# A minibinder for a DUF2017 family protein

The target is a DUF2017 family protein from Actinomycetes bacterium.

Target sequence: MPSFKRASGGAIRARLDARETALLRELLGELRTLLGAEIRADPVVQRLFPDAHESAEEANAFRELIGDDLAAAKRAAVAKVETAVGSEGRVSTLLSEDDAAAWLTVLTDIRLAIGTRLEVTEEVMEEELEPDDPRAASLDVLHWLGWMQELMLRALTPLPER

Starting binder: MSREARRELMRIIRILIAKGVDKESFEKVLARFKRFIEENKPLPEKVEKQAEYVINRGERVIKEGGDRLDKMQVQDLMLFVLDKID

This is the structural model for those sequences.
Amino acid sequence: MPSFKRASGGAIRARLDARETALLRELLGELRTLLGAEIRADPVVQRLFPDAHESAEEANAFRELIGDDLAAAKRAAVAKVETAVGSEGRVSTLLSEDDAAAWLTVLTDIRLAIGTRLEVTEEVMEEELEPDDPRAASLDVLHWLGWMQELMLRALTPLPER
Amino acid sequence: MSREARRELMRIIRILIAKGVDKESFEKVLARFKRFIEENKPLPEKVEKQAEYVINRGERVIKEGGDRLDKMQVQDLMLFVLDKID
Repeated sequence: MPSFKRASGGAIRARLDARETALLRELLGELRTLLGAEIRADPVVQRLFPDAHESAEEANAFRELIGDDLAAAKRAAVAKVETAVGSEGRVSTLLSEDDAAAWLTVLTDIRLAIGTRLEVTEEVMEEELEPDDPRAASLDVLHWLGWMQELMLRALTPLPER
Repeated sequence: MSREARRELMRIIRILIAKGVDKESFEKVLARFKRFIEENKPLPEKVEKQAEYVINRGERVIKEGGDRLDKMQVQDLMLFVLDKID
């Protein structure tokens, strides 16, 4: 089970076991490949880089001005997470606030990619999945990623109660 | 841009994500972002274009969601604000 706990100076102690580390490393590699691809028809790429304008001409102009910055930010975030994960069997590392932001970005992008591939809809959520259904494993990964983000956000932000 | 105003915006964004994104809360955060940008004009051309991207994309997410909100798209956009908007 992942652990993200506040440490001194606003840093976060991140811990992942061997299985979690291997899974995250695999997902990072898939995201890095996707961010390097020039497959504009891919729905995942469209979801990661959505247009701000309905006009194709304006959307193209904005992509030329802002698109390199967005792509660079996502790639830089992946690089930060890859560095923190390293090549060892487990993760036990201290994340700065900037490192934690990179982790949140990467986890969000992985969730967008999986959710888009699954075509997560009301119909999918209402279906009973067979134990060996490949969508069941991907849903478990989505929940695991969301749980990590929740732990990180709790460590970064004291939760006020009303 | 004011460091205090930026820190408060970041805190509000983090709270939005942590409590679960909903349409009303996101609309308020987006309105506050718009006000922050307007109050800090004039801005470098690059920052103005980044702000325009955030505003237009946020408005499209609200419009296209109807009563439902694409929470992952909101998270992606808000994390871009945290990373890139100075």

All structures and binding outcomes here are computed predictions, not measurements.

## Binder helices 3 and 4

Trial 1 makes M72R and Q75E in helix 4, where M72 rests against target R111 and L112, and Q75 against target T108. Predicted binding after these mutations is weaker. The variant has no reliable docked position, so its contacts are unknown. A positive charge beside target R111 may be unwelcome, but either mutation could be responsible.

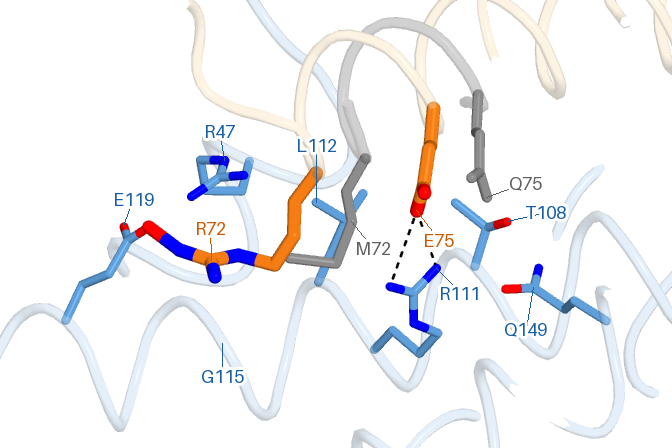
M72R and Q75E near target T108, R111 and L112, with old side chains gray, new ones orange and target residues blue. Here and below, any dashes link polar atoms that lie close in one sampled model; the text counts only contacts that most of the models share.

Trial 2 pairs E52F in helix 3 with K84P near the end of helix 4. The old residues touch target F62 and A73, respectively. The variant is predicted to bind less strongly than the best design so far, and its placement is uncertain. Proline lacks the backbone NH that a helix uses for hydrogen bonding, so it may fray this end.

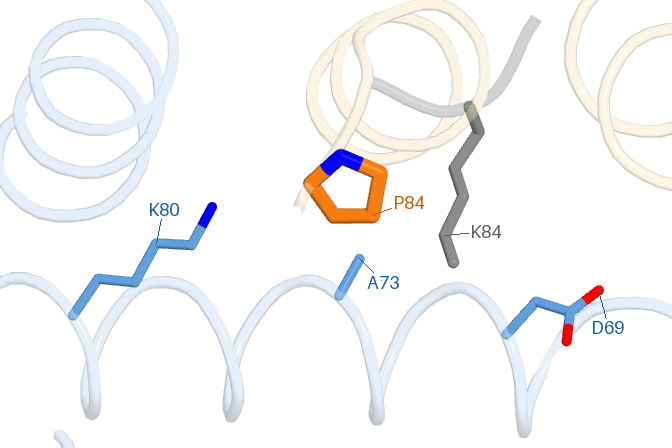
K84P, overlaid on the earlier pose, near target D69, A73 and K80.

Trial 3 makes R60Q and D70N. R60, in helix 3, hydrogen-bonds to the backbone of target D51 and lies against target A52 and E54. D70, in helix 4, forms a salt bridge with target R47. With this pair, modelled binding gets worse. No dependable complex emerges, but both mutations remove a charge that complements the nearby target surface, which is a plausible cost.

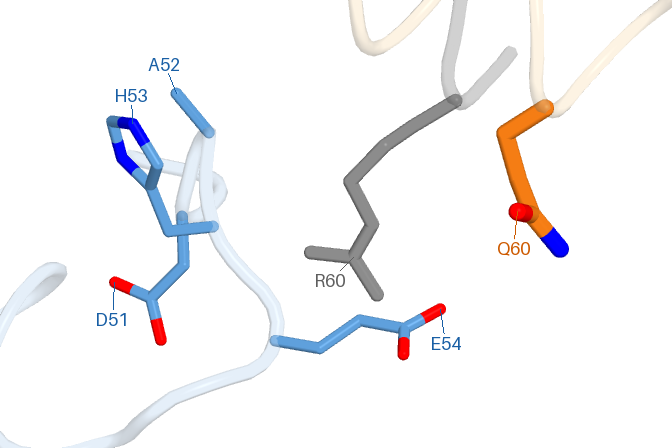
R60Q, overlaid on the earlier pose, beside target D51, A52, H53 and E54.

Trial 4 examines F80L and K84Y in helix 4, where F80 sits on target L70 and K84 on target A73. Predicted binding is diminished, and the binder's position is unresolved. Leucine may cover this hydrophobic patch less fully than phenylalanine, though the tyrosine could also contribute.

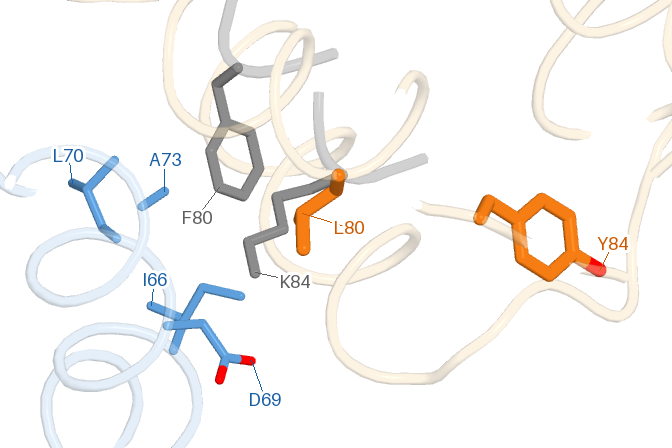
K84Y and F80L, overlaid on the earlier pose, near target I66, D69, L70 and A73.

Trial 5 changes two neighbors, D83N and K84I. D83 only grazes target A73, while K84 leans on it. Expected binding after these mutations is about the same, so the starting design stays. N83 brushes target T105, and I84 makes no lasting contact. Binder Y53 gains a hydrogen bond to the target P50 backbone and contact with target L70, while binder K46 loses its salt bridge to target D69. These changes may offset each other.

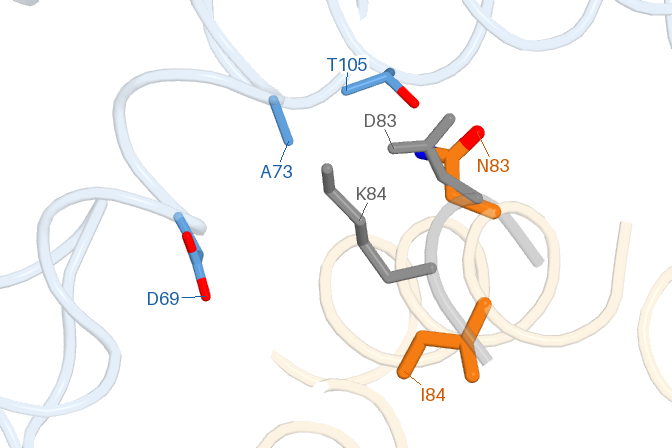
D83N and K84I near target D69, A73 and T105.

## Binder helix 1 and the helix 3–4 face

Trial 6 combines R14E in helix 1 with Q50M in helix 3. R14 lightly touches target E97, L153 and T157, and Q50 lies against target I66. The variant is computed to bind less strongly than the best design so far, with no well-defined pose. E14 may be repelled by target E97, and methionine gives up glutamine's hydrogen-bonding amide.

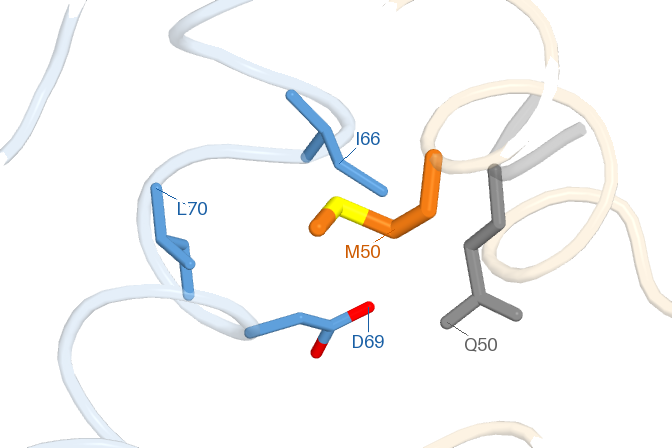
Q50M, overlaid on the earlier pose, near target I66, D69 and L70.

Trial 7 makes I15V and A18F in helix 1. I15 just reaches target T157, and A18 sits against target L153. With these two, predicted binding gets worse. The variant cannot be placed with confidence, but a large ring may not fit where alanine approaches the target so closely.

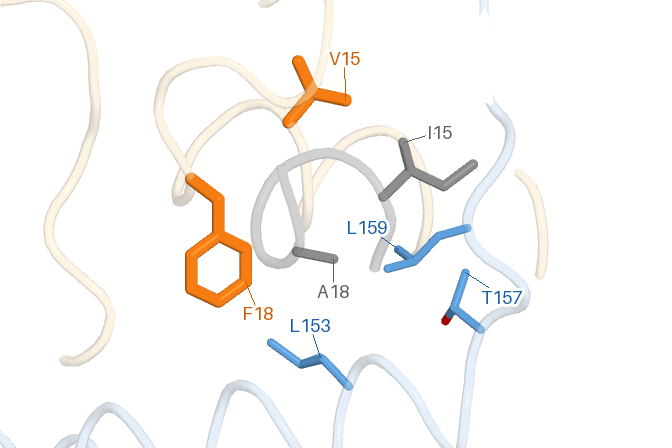
A18F and I15V, overlaid on the earlier pose, near target L153, T157 and L159.

Trial 8 examines E52A and Q73M. E52 touches target F62, while Q73, in helix 4, lies along target R47 and hydrogen-bonds to its backbone. Modelled binding is diminished, and no trustworthy pose is found. A methionine side chain could not supply that hydrogen bond, which may matter, although the effect of E52A is not separated.

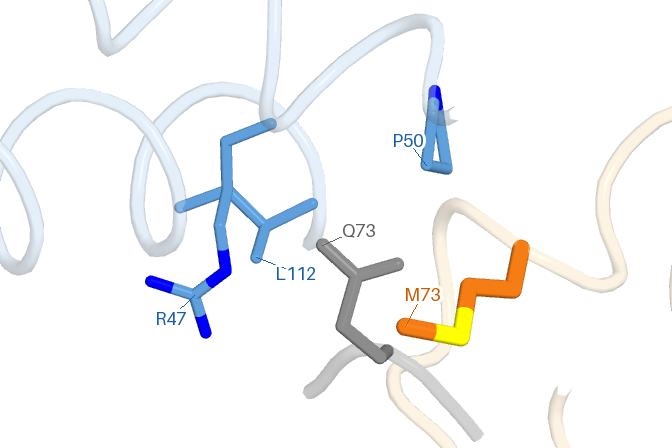
Q73M, overlaid on the earlier pose, near target R47, P50 and L112.

Trial 9 introduces N56L and D83L. N56, in helix 3, touches target A52 and hydrogen-bonds to target H53, whereas D83 hardly reaches target A73. Predicted binding after these mutations is weaker, and the docking is uncertain. Losing the polar link to the target loop is one possible cause, and exposing leucine at the edge of the interface is another.

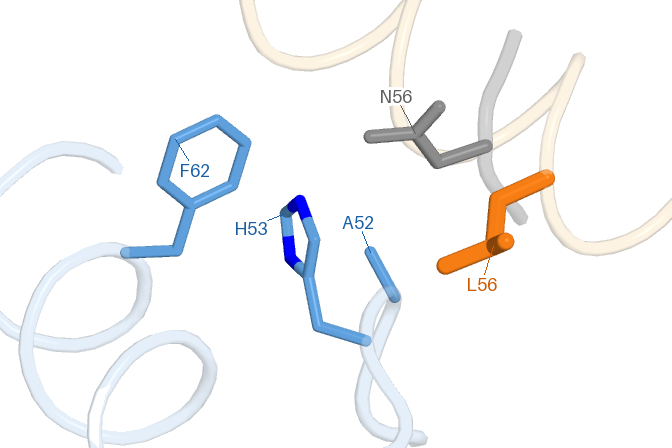
N56L, overlaid on the earlier pose, near target A52, H53 and F62.

## Around the start of binder helix 4

Trial 10 makes D67S and M72Q. D67, in the loop before helix 4, has no persistent target contact, and M72 rests on target R111 and L112. The variant is predicted to bind far more strongly than the best design so far, and both mutations are carried forward.

S67 only brushes target R47, and Q72 only brushes target L112, but the binder shifts. Its I17 moves from target L153 to T108, its K46 meets target L65, and its Q50 hydrogen-bonds to the L65 backbone. Binder E52 and N56 leave target F62 and A52. The gain may come from this reseating, perhaps helped by removing a negative charge near an acidic target, though neither mutation is tested alone.

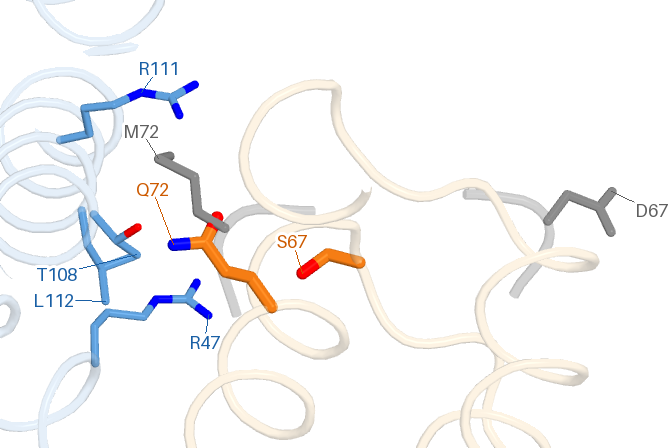
M72Q and D67S near target R47, T108, R111 and L112.

Trial 11 makes R14I and D70L. In the current pose, R14 lies on target L104 and L153, and D70 still pairs with target R47. With these mutations, expected binding gets far worse. I14 touches target L156, L70 scarcely reaches target R47, and the binder moves. Its R6 and R7 gain salt bridges to target D98 and E97, but its I17 leaves target T108 and its Q50 leaves target L65. The new ion pairs apparently cannot replace the lost one and the earlier fit.

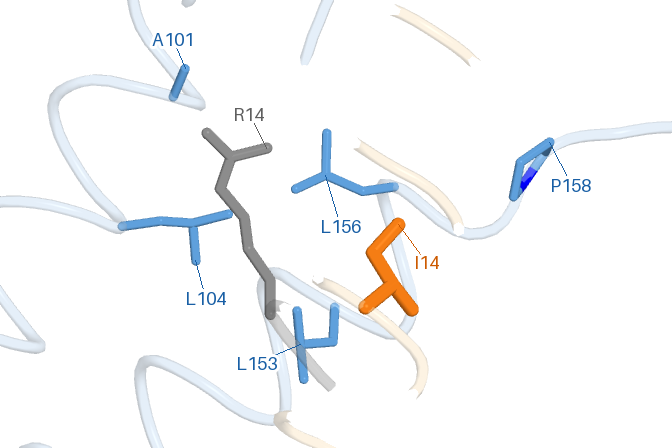
R14I near target A101, L104, L153, L156 and P158.

Trial 12 examines D70K and L77M in helix 4. D70 bridges to target R47, and L77 sits against target P50. Predicted binding is diminished. M77 keeps that contact and also reaches target I66, but K70 has no stable partner, and binder K84 loses a salt bridge to target D69. Reversing the charge opposite target R47 probably outweighs the added packing.

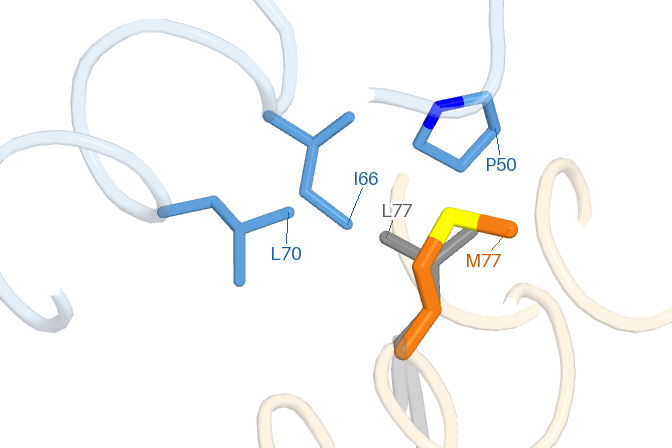
L77M near target P50, I66 and L70.

## Binder helix 3 and the central contacts

Trial 13 pairs Q50E with L77S. Q50 touches target L65 and I66 and hydrogen-bonds to target D69 and the L65 backbone, while L77 touches target P50. Computed binding after these mutations is weaker. The pose changes, E50 keeps only target I66, and S77 falls out of contact. Glutamate cannot donate glutamine's hydrogen bonds and may be repelled by target D69, while serine is probably too small to replace leucine.

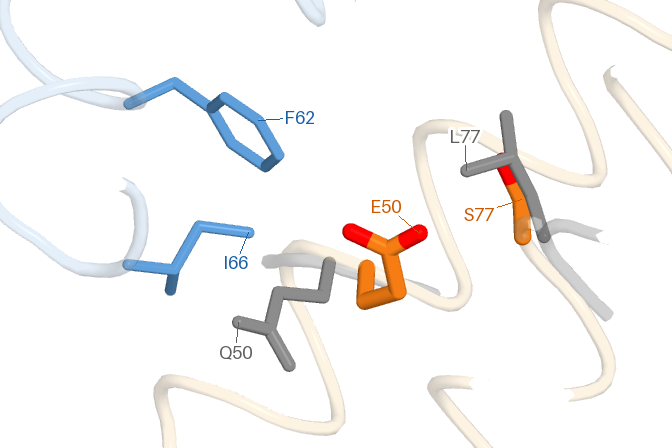
Q50E and L77S near target F62 and I66, with the old binder overlaid on the new pose.

Trial 14 makes R14M and K46N. R14 lies on target L104 and L153. K46, in helix 3, rests on target L65 and forms a salt bridge with target D69. The variant is predicted to bind far less strongly than the best design so far. M14 keeps only target L153, and N46 only skims its former partners. Binder Q50 also loses its hydrogen bond to target D69, although binder R60 gains a salt bridge to target E54. Asparagine is likely too short and neutral to hold D69, and R14M may add to the loss.

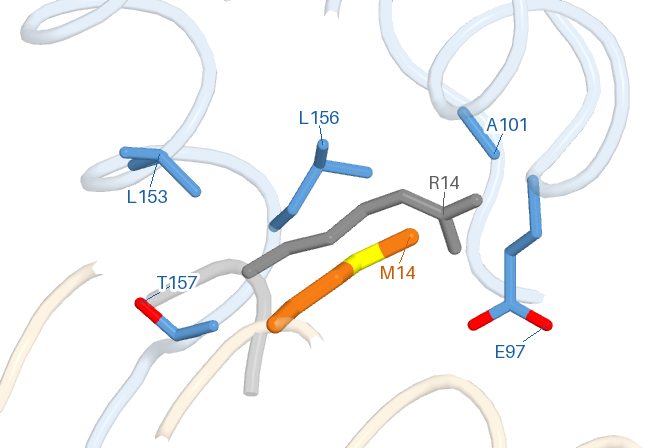
R14M near target E97, A101, L153, L156 and T157, with the old binder overlaid on the new pose.

Trial 15 combines L16A and Q72M. L16, in helix 1, has no regular contact with the target, and Q72 only grazes target L112. With this pair, predicted binding gets far better, and both mutations are kept.

M72 now nestles against target T108, R111 and L112, a surface that seems to suit its flexible, nonpolar side chain. A16 still makes no contact, but it may let helix 1 settle differently: binder R11 gains a hydrogen bond to target T157, and binder A18 meets target E150. The two contributions cannot be separated. Because methionine is back at position 72, the net gain over the start rests on D67S and L16A.

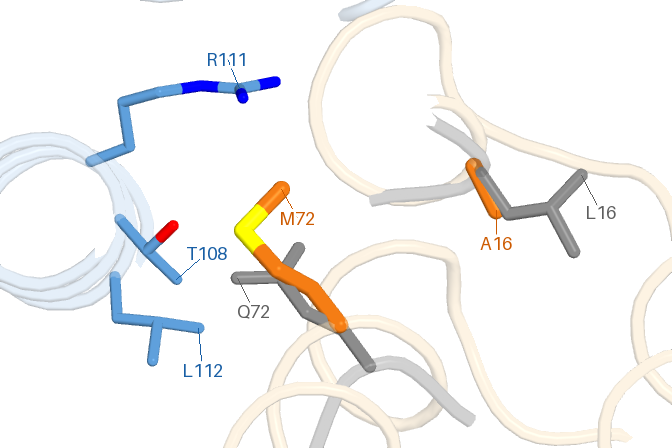
Q72M and L16A, shown with target T108, R111 and L112.

## The whole interface

The best design overall comes from trial 15. It has a confidently modelled interface and is predicted to bind far better than the start.

Final binder: MSREARRELMRIIRIAIAKGVDKESFEKVLARFKRFIEENKPLPEKVEKQAEYVINRGERVIKEGGSRLDKMQVQDLMLFVLDKID

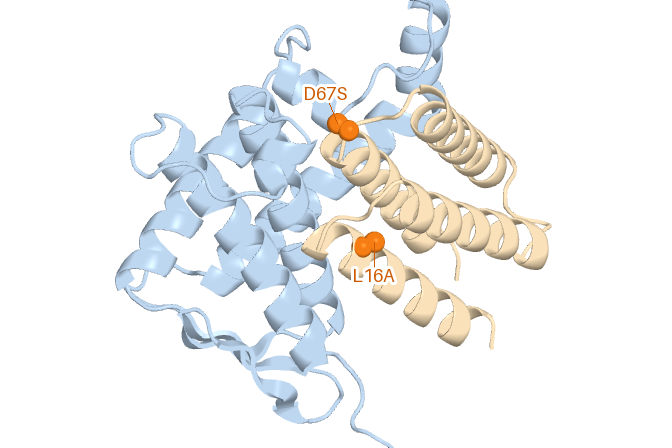
The final complex, with the target pale blue, the binder pale orange and side chains that differ from the start as orange spheres.

Every trial changes two residues, so preferences at single positions are inferences. The predictions favor a nonpolar center on binder helix 4, with M72 against target T108, R111 and L112, L77 against target L70, and an aromatic F80 over target I66, L70 and A73.

Around it they favor matched polar groups. Target R47 takes an acid at binder position 70 and an amide at 73. Target L65 and D69 take a long, positive K46 and a hydrogen-bond donor, Q50. In the final model, binder R68 also pairs with target E122 and E126, and binder R7 with target E97. On helix 1, arginine appears best at 14 and a small residue at 18. Alanine at 16 and serine at 67 are favored too, presumably through indirect effects on the pose.

The predictions argue against removing or reversing the charge at binder position 70, shortening K46, replacing R14, Q50 or Q73, putting a charge at 72, and adding bulk at 18.